Substitutions in a minibinder against a Methanothrix protein

The target was the pyridoxamine 5'-phosphate oxidase N-terminal domain-containing protein from unclassified Methanothrix.

Target sequence: MTDDGKMYQFLNKEYISLETYKRSGKGVATPVWFVIDGDRIFIRSYANSGKVKRMRNNPNVRVAPSDALGRPHGLPIKGKAIRVDGDDEIHVSQLLYRKYGLMKMSFDLWGAIKQLDWAVFAIEI

Starting binder sequence: MSEKTKKKVKTLLQIVKFFLGNSGKKKKSEEEVIEKFEKSVKEKGENPDDLDDEDLFHIVSAIYRS

Modelled complex:
Amino acid sequence: MTDDGKMYQFLNKEYISLETYKRSGKGVATPVWFVIDGDRIFIRSYANSGKVKRMRNNPNVRVAPSDALGRPHGLPIKGKAIRVDGDDEIHVSQLLYRKYGLMKMSFDLWGAIKQLDWAVFAIEI
Amino acid sequence: MSEKTKKKVKTLLQIVKFFLGNSGKKKKSEEEVIEKFEKSVKEKGENPDDLDDEDLFHIVSAIYRS
Repeated sequence: MTDDGKMYQFLNKEYISLETYKRSGKGVATPVWFVIDGDRIFIRSYANSGKVKRMRNNPNVRVAPSDALGRPHGLPIKGKAIRVDGDDEIHVSQLLYRKYGLMKMSFDLWGAIKQLDWAVFAIEI
Repeated sequence: MSEKTKKKVKTLLQIVKFFLGNSGKKKKSEEEVIEKFEKSVKEKGENPDDLDDEDLFHIVSAIYRS
């Protein structure tokens, strides 16, 4: 089921719990910022991060709305993580800035100091 | 948790403090934030050393604001 009903639970939410998987099959579930655009969820993380490495190796993920500590509100649902780039990457970055404001500015300052590259993923549920 | 992860948490806390300040919440010491961070992550069954910088930032921010 991939209709708008699945997406409704993510509207007006600050965090999702994103579960990505190690090669061993062990899951790592953490809170992430996200935006919705059309029928897809988007996230941005650093290209050298563990979650990006895990999604590149295994694009299957699970997501649920969550609190700031990553505790899910309900059962996670299956998704597939697909890297996006170009104009979509820029658009998603702008949406994240609009949604999260000052907190994103503080984190992006951290990344700019370390000269890290971004990776943006669409999560299709 | 490793000394590398602990150092990252300390640095991220300073960034959070710089941008958010003490916005009407009880002031928390660095030691208190570190203790709550490790407890929260372990209670979820996660290893703090598996967490990305973004993961650390979100959890540290949440603890600081709580």

All structures and outcomes below came from computational prediction, and none was measured.

Round 1 combined I15V and E54R. In the binder, Ile15 of helix 1 rested on target Trp110, while Glu54 of helix 3 hydrogen-bonded to target Ser45 and touched target Phe107. The pair was predicted to be very harmful. The variant could not be placed reliably on the target, so contacts offered no explanation.

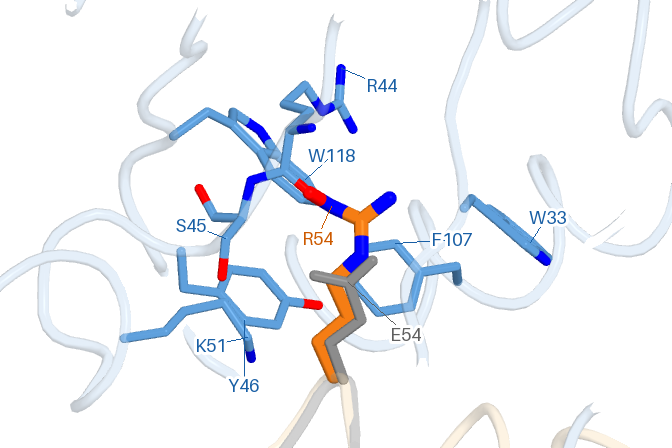
E54R beside target Arg44, Ser45, Lys51 and Phe107, with the old side chain in gray, the new one in orange and target residues in blue. Only one of the repeated predictions is pictured each time, with dashes for its possible hydrogen bonds; the description keeps to bonds found in a majority of the models.

Round 2 tested E46I in a binder loop, where Glu46 touched target Val28 and hydrogen-bonded to the backbone of target Ala29. The substitution was predicted to be harmless but was not kept. Isoleucine only grazed target Ala29, suggesting that the original loop contacts contributed little.

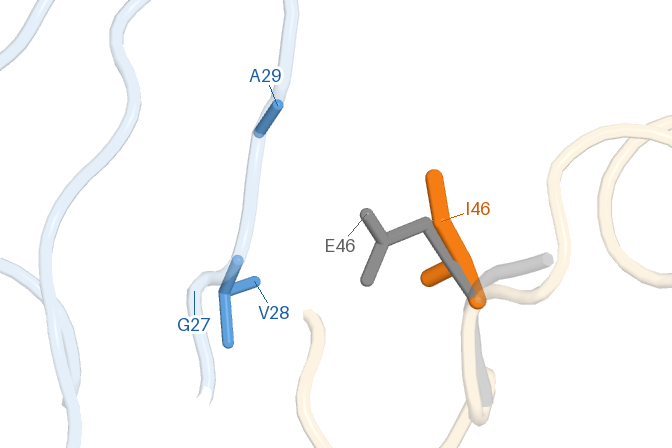
E46I near target Gly27, Val28 and Ala29.

Round 3 paired E54R with F19L, at a helix 1 phenylalanine that lay against target Ser106. A large predicted loss followed, with no dependable model of the complex. Arginine, shared with round 1, was the likelier cause, perhaps through repulsion from target Arg44 and Lys51, but it was never tested alone.

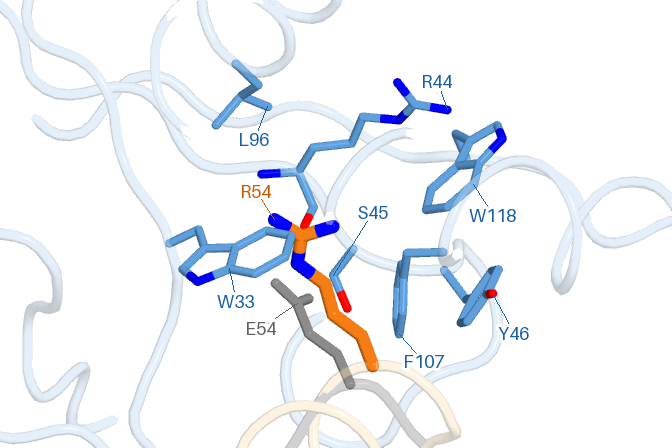
E54R with target Arg44, Ser45, Tyr46 and Phe107.

In round 4, E46D shortened the loop glutamate that contacted target Val28 and Ala29. Predicted binding was essentially unchanged, and the starting sequence remained the working design. Aspartate made no lasting contact. Elsewhere, binder Asp50, Asp52 and Asp55 lost polar contacts, while binder Lys44 met target Leu69 and binder Arg65 paired with target Glu14, changes that may have offset one another.

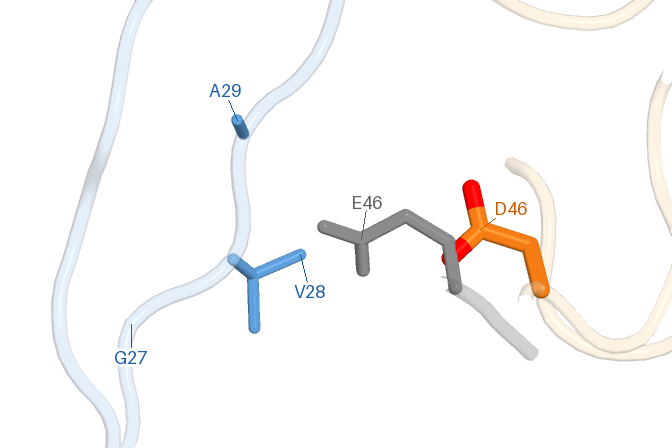
E46D alongside target Gly27, Val28 and Ala29.

Round 5 introduced L12M, at a helix 1 leucine touching target Trp110, and E54L, at the glutamate bonded to target Ser45. Together they were predicted to be harmless, and neither was retained. Methionine reached target Phe107 as well as Trp110, while leucine lost the hydrogen bond but stayed against target Phe107. The charge at binder position 54 thus appeared dispensable here, although methionine could have masked a cost.

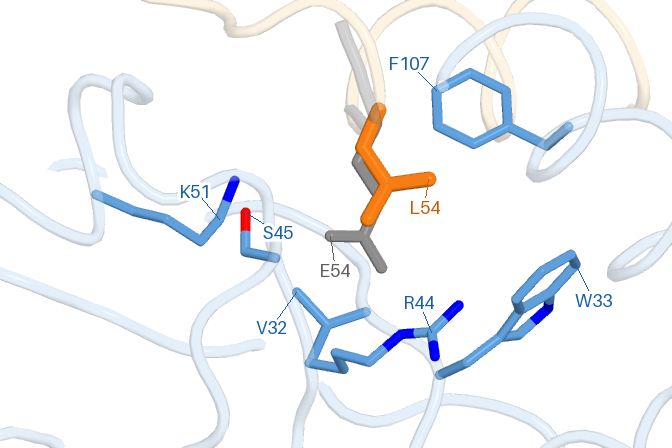
E54L among target Trp33, Ser45, Lys51 and Phe107.

Round 6 joined the loop substitution E46K to F57K in helix 3, where the binder's phenylalanine met the target's Trp33, Met103 and Phe107. This was a much poorer predicted binder, and its placement was uncertain. Since position 46 had tolerated other changes, burying a charge at position 57 was the more plausible cause.

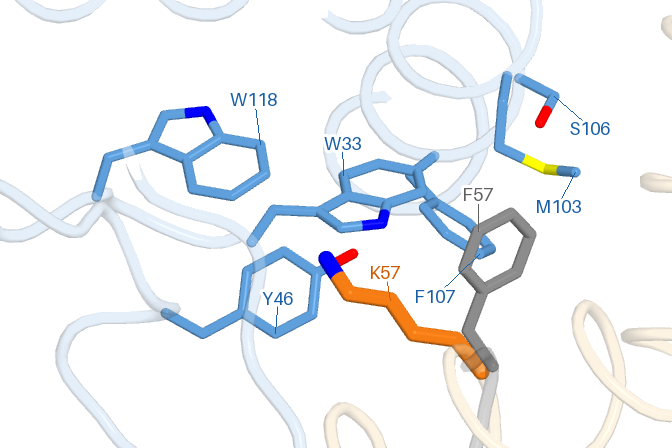
F57K facing target Trp33, Met103 and Phe107.

Round 7 made E54Y and H58W in helix 3. The glutamate had contacted the target's Ser45 and Phe107, and the histidine its Tyr15, Pro31 and Trp33. The result was a predicted loss. No trustworthy arrangement emerged, though either large ring might have crowded the interface.

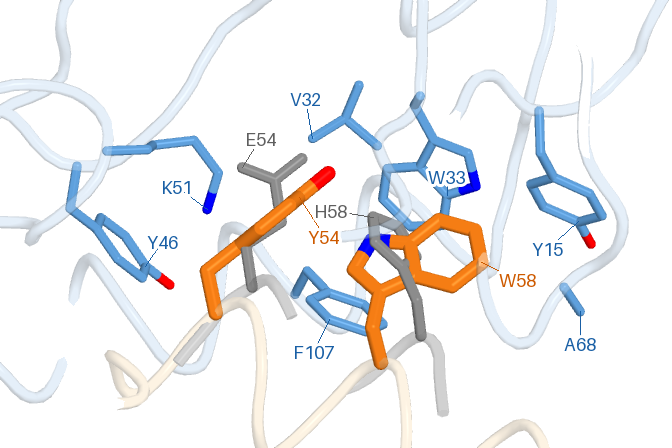
E54Y and H58W with target Tyr15, Trp33, Tyr46 and Phe107.

Round 8 tested D55N, at a helix 3 aspartate that hydrogen-bonded to target Thr30 and formed a salt bridge with target Lys51. It produced a large predicted gain and entered the working design. Asparagine gave up both interactions and lay against target Pro31, while binder Lys8 reached target Trp110 and binder Ile15 reached target Leu109. A neutral amide is easier to remove from water than a carboxylate, so the aspartate's bonds may not have repaid the cost of burying it.

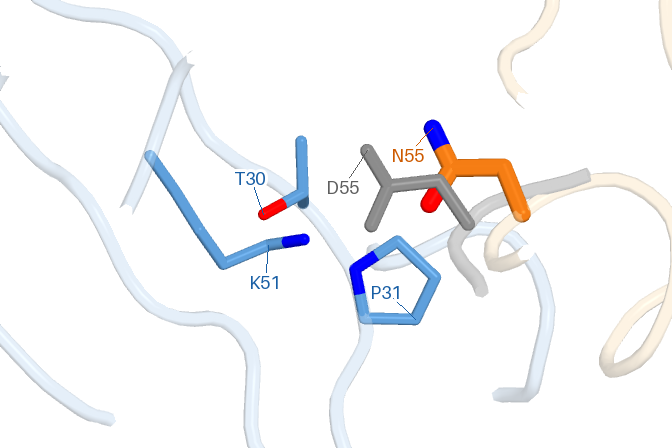
D55N next to target Thr30, Pro31 and Lys51.

Round 9 combined L12F and F57L. Binder Leu12 touched target Trp110, and binder Phe57 now contacted the target's Trp33, Met103, Ser106, Phe107 and Trp110. The pair was predicted to be helpful, and both were carried forward. The new phenylalanine spread over the target's Met103, Ser106, Phe107 and Trp110, while the new leucine met its Tyr46, Phe107 and Trp110. Moving the ring from helix 3 to helix 1 may have fitted this largely hydrophobic surface better, but neither substitution was isolated.

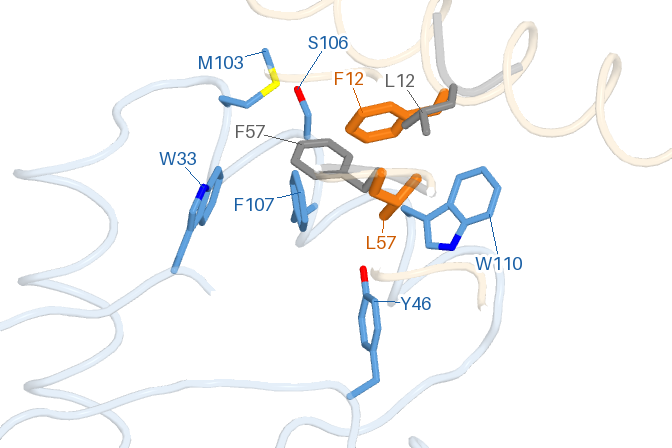
L12F and F57L against target Tyr46, Met103, Ser106, Phe107 and Trp110.

Round 10 brought I15F and D53N. Binder Ile15 sat among the target's Ser106, Leu109, Trp110 and Ile113, and binder Asp53 in helix 3 touched the same tryptophan. The predicted loss was large, and the complex could not be modelled with confidence. Phenylalanine may have been too bulky for the site, although removal of the aspartate's charge could also have mattered.

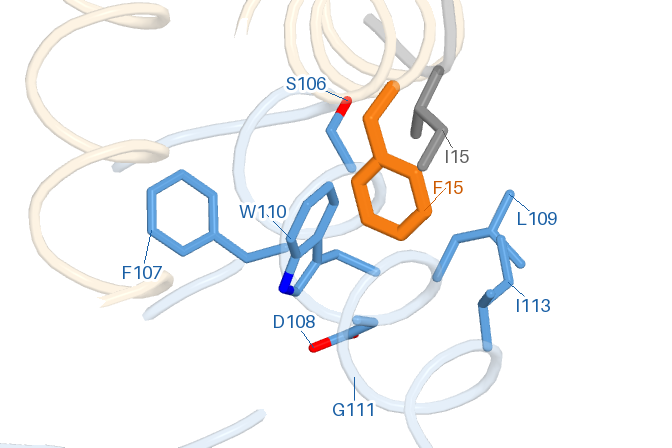
I15F laid onto the earlier design's pose, near target Ser106, Leu109, Trp110 and Ile113.

Round 11 tested L20F with E54Q. Binder Leu20 in helix 1 touched target Leu102 and Met103. Binder Glu54 by now hydrogen-bonded to target Ser45 and the backbone of target Tyr46, and formed a salt bridge with target Lys51. The variant was a far poorer predicted binder. Phenylalanine kept the leucine's partners, and glutamine still made hydrogen bonds but lacked the salt bridge. Binder Phe12 and Leu57 also lost some packing, so added bulk, lost charge or both could have been responsible.

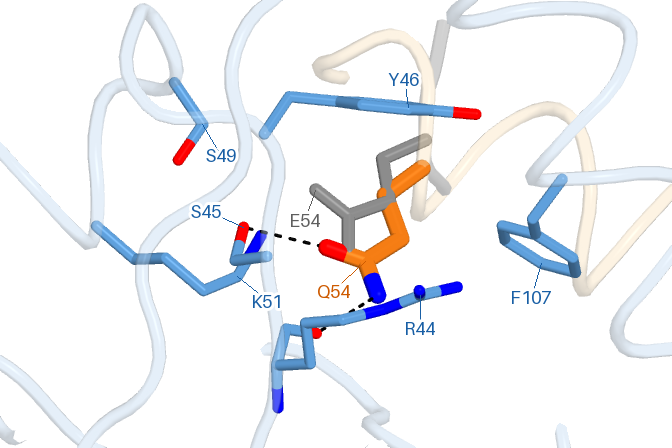
E54Q with target Arg44, Ser45, Tyr46, Lys51 and Phe107.

In round 12, L20Y replaced the leucine beside target Leu102 and Met103, and H58W replaced the histidine against target Tyr15, Trp33 and Phe107. The combination was predicted to be strongly harmful and yielded no reliable binding geometry. Both side chains had grown, making crowding at either site a possible cause.

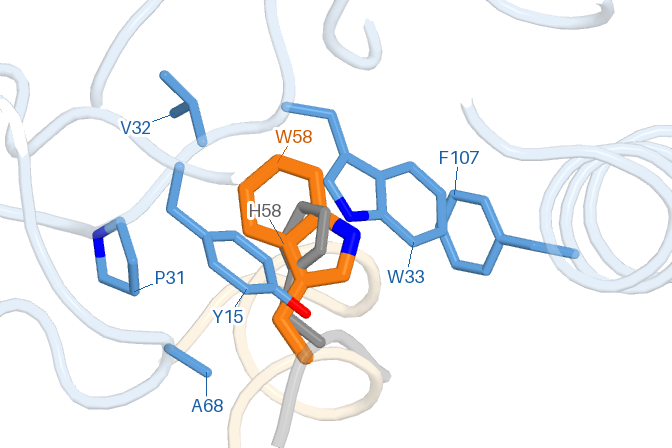
H58W near target Tyr15, Pro31, Trp33 and Phe107.

Round 13 made T11K at a helix 1 threonine touching target Trp110. There was no clear predicted gain or loss, and threonine stayed. Lysine kept that contact and added target Ile113, suggesting that the site had room for a longer side chain but little to offer it.

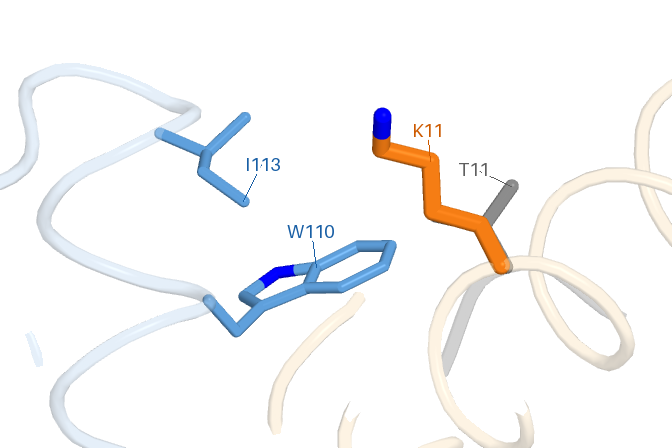
T11K beside target Trp110 and Ile113.

Round 14 tested L20W alone, again at the contact with target Leu102 and Met103. It caused a large predicted loss. Tryptophan held only the methionine, binder Lys8 and Thr11 left target Trp110, and binder Phe12 left target Ser106. The ring probably displaced helix 1, an interpretation consistent with the phenylalanine and tyrosine variants at this position.

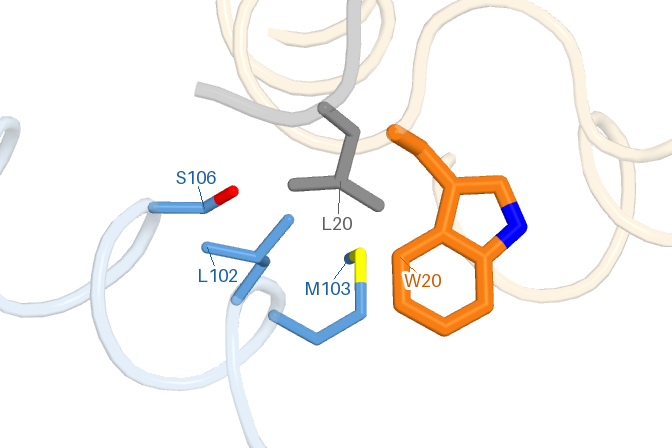
L20W with target Leu102, Met103 and Ser106.

Round 15 paired E43Q, at a helix 2 residue with no persistent target contact, with H58Q, at the histidine lying against target Tyr15, Trp33 and Phe107. The pair was predicted to be very harmful. Binder Gln43 stayed out of contact, while binder Gln58 still packed against those residues and added target Val32, but lacked the hydrogen bond from the binder backbone to target Tyr15. The contacts hardly explained so large an effect, although the flat histidine ring may have suited these aromatic neighbours better.

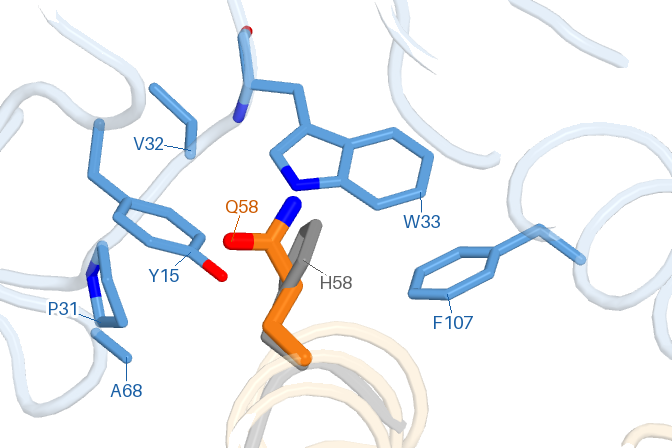
H58Q among target Tyr15, Val32, Trp33 and Phe107.

Round 16 introduced R65L near the end of helix 3, where arginine formed a salt bridge with target Glu14, hydrogen-bonded to target Tyr15 and touched target Met103. This gave a better predicted binder, which became the working design. Leucine kept only the methionine contact. The polar bonds may have been worth little in competition with water, leaving a compact, helix-favoring hydrophobic residue as the better fit.

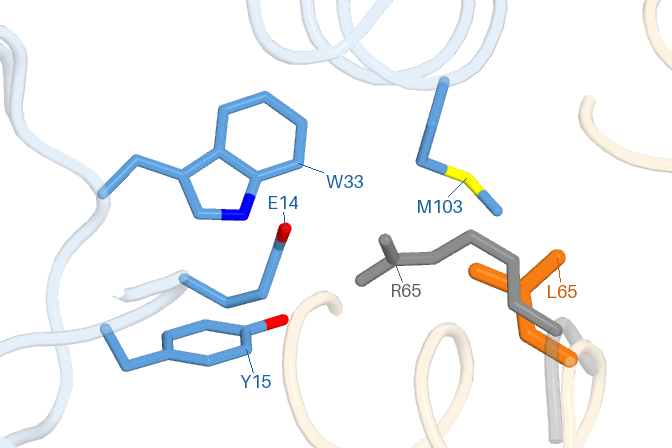
R65L near target Glu14, Tyr15 and Met103.

Round 17 tested L57V, at the helix 3 leucine contacting the target's Tyr46, Phe107 and Trp110. The substitution was predicted to be harmful and was dropped. Valine no longer reached target Tyr46, and its shorter, β-branched side chain probably filled the site less well and was less suited to a helix.

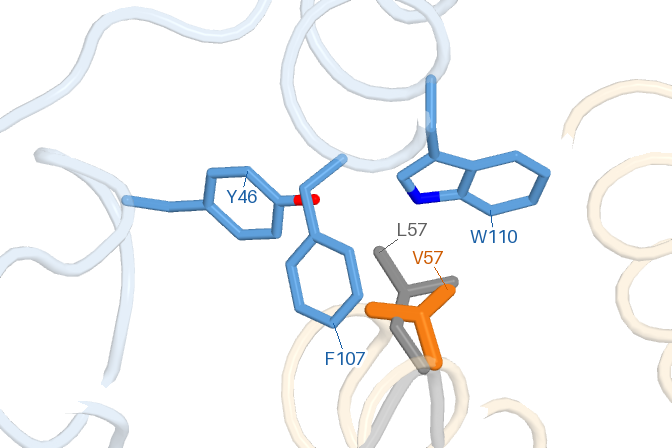
L57V facing target Tyr46, Phe107 and Trp110.

The best design overall was that of round 16, carrying L12F, D55N, F57L and R65L. It was a far better predicted binder than the starting sequence, with a confidently modelled interface.

Final binder sequence: MSEKTKKKVKTFLQIVKFFLGNSGKKKKSEEEVIEKFEKSVKEKGENPDDLDDENLLHIVSAIYLS

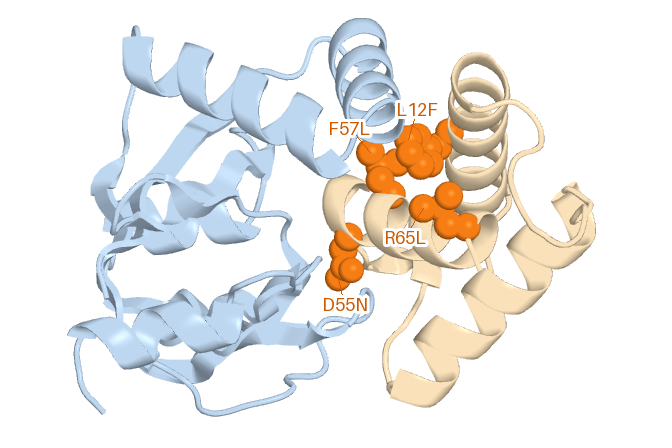
The whole final complex, with the target in pale blue, the binder in pale orange and side chains that differ from the start as orange spheres.

The predictions favored a binder that covered the target's helical surface from Leu102 to Ile113 with hydrophobic side chains of matching size. On binder helix 1 these were Phe12, Ile15, Phe19 and Leu20, joined from helix 3 by Leu57 and Leu65, with Phe12 and Leu57 supported as a pair. Binder helix 3 also did best with neutral Asn55 against target Pro31 and with histidine at position 58 among the target's Tyr15, Trp33 and Phe107. Binder Glu54 supplied polar contacts to the target's Ser45, Tyr46 and Lys51, although leucine was tolerated there in an early combination. Binder positions 11 and 46 accepted changes without benefit.

The clearest things to avoid in the binder, according to the predictions, were tryptophan at position 20, aspartate at 55 and valine at 57. Paired substitutions argued less directly against other aromatic rings at 20, phenylalanine at 15, a positive charge at 54 or 57, and replacement of His58.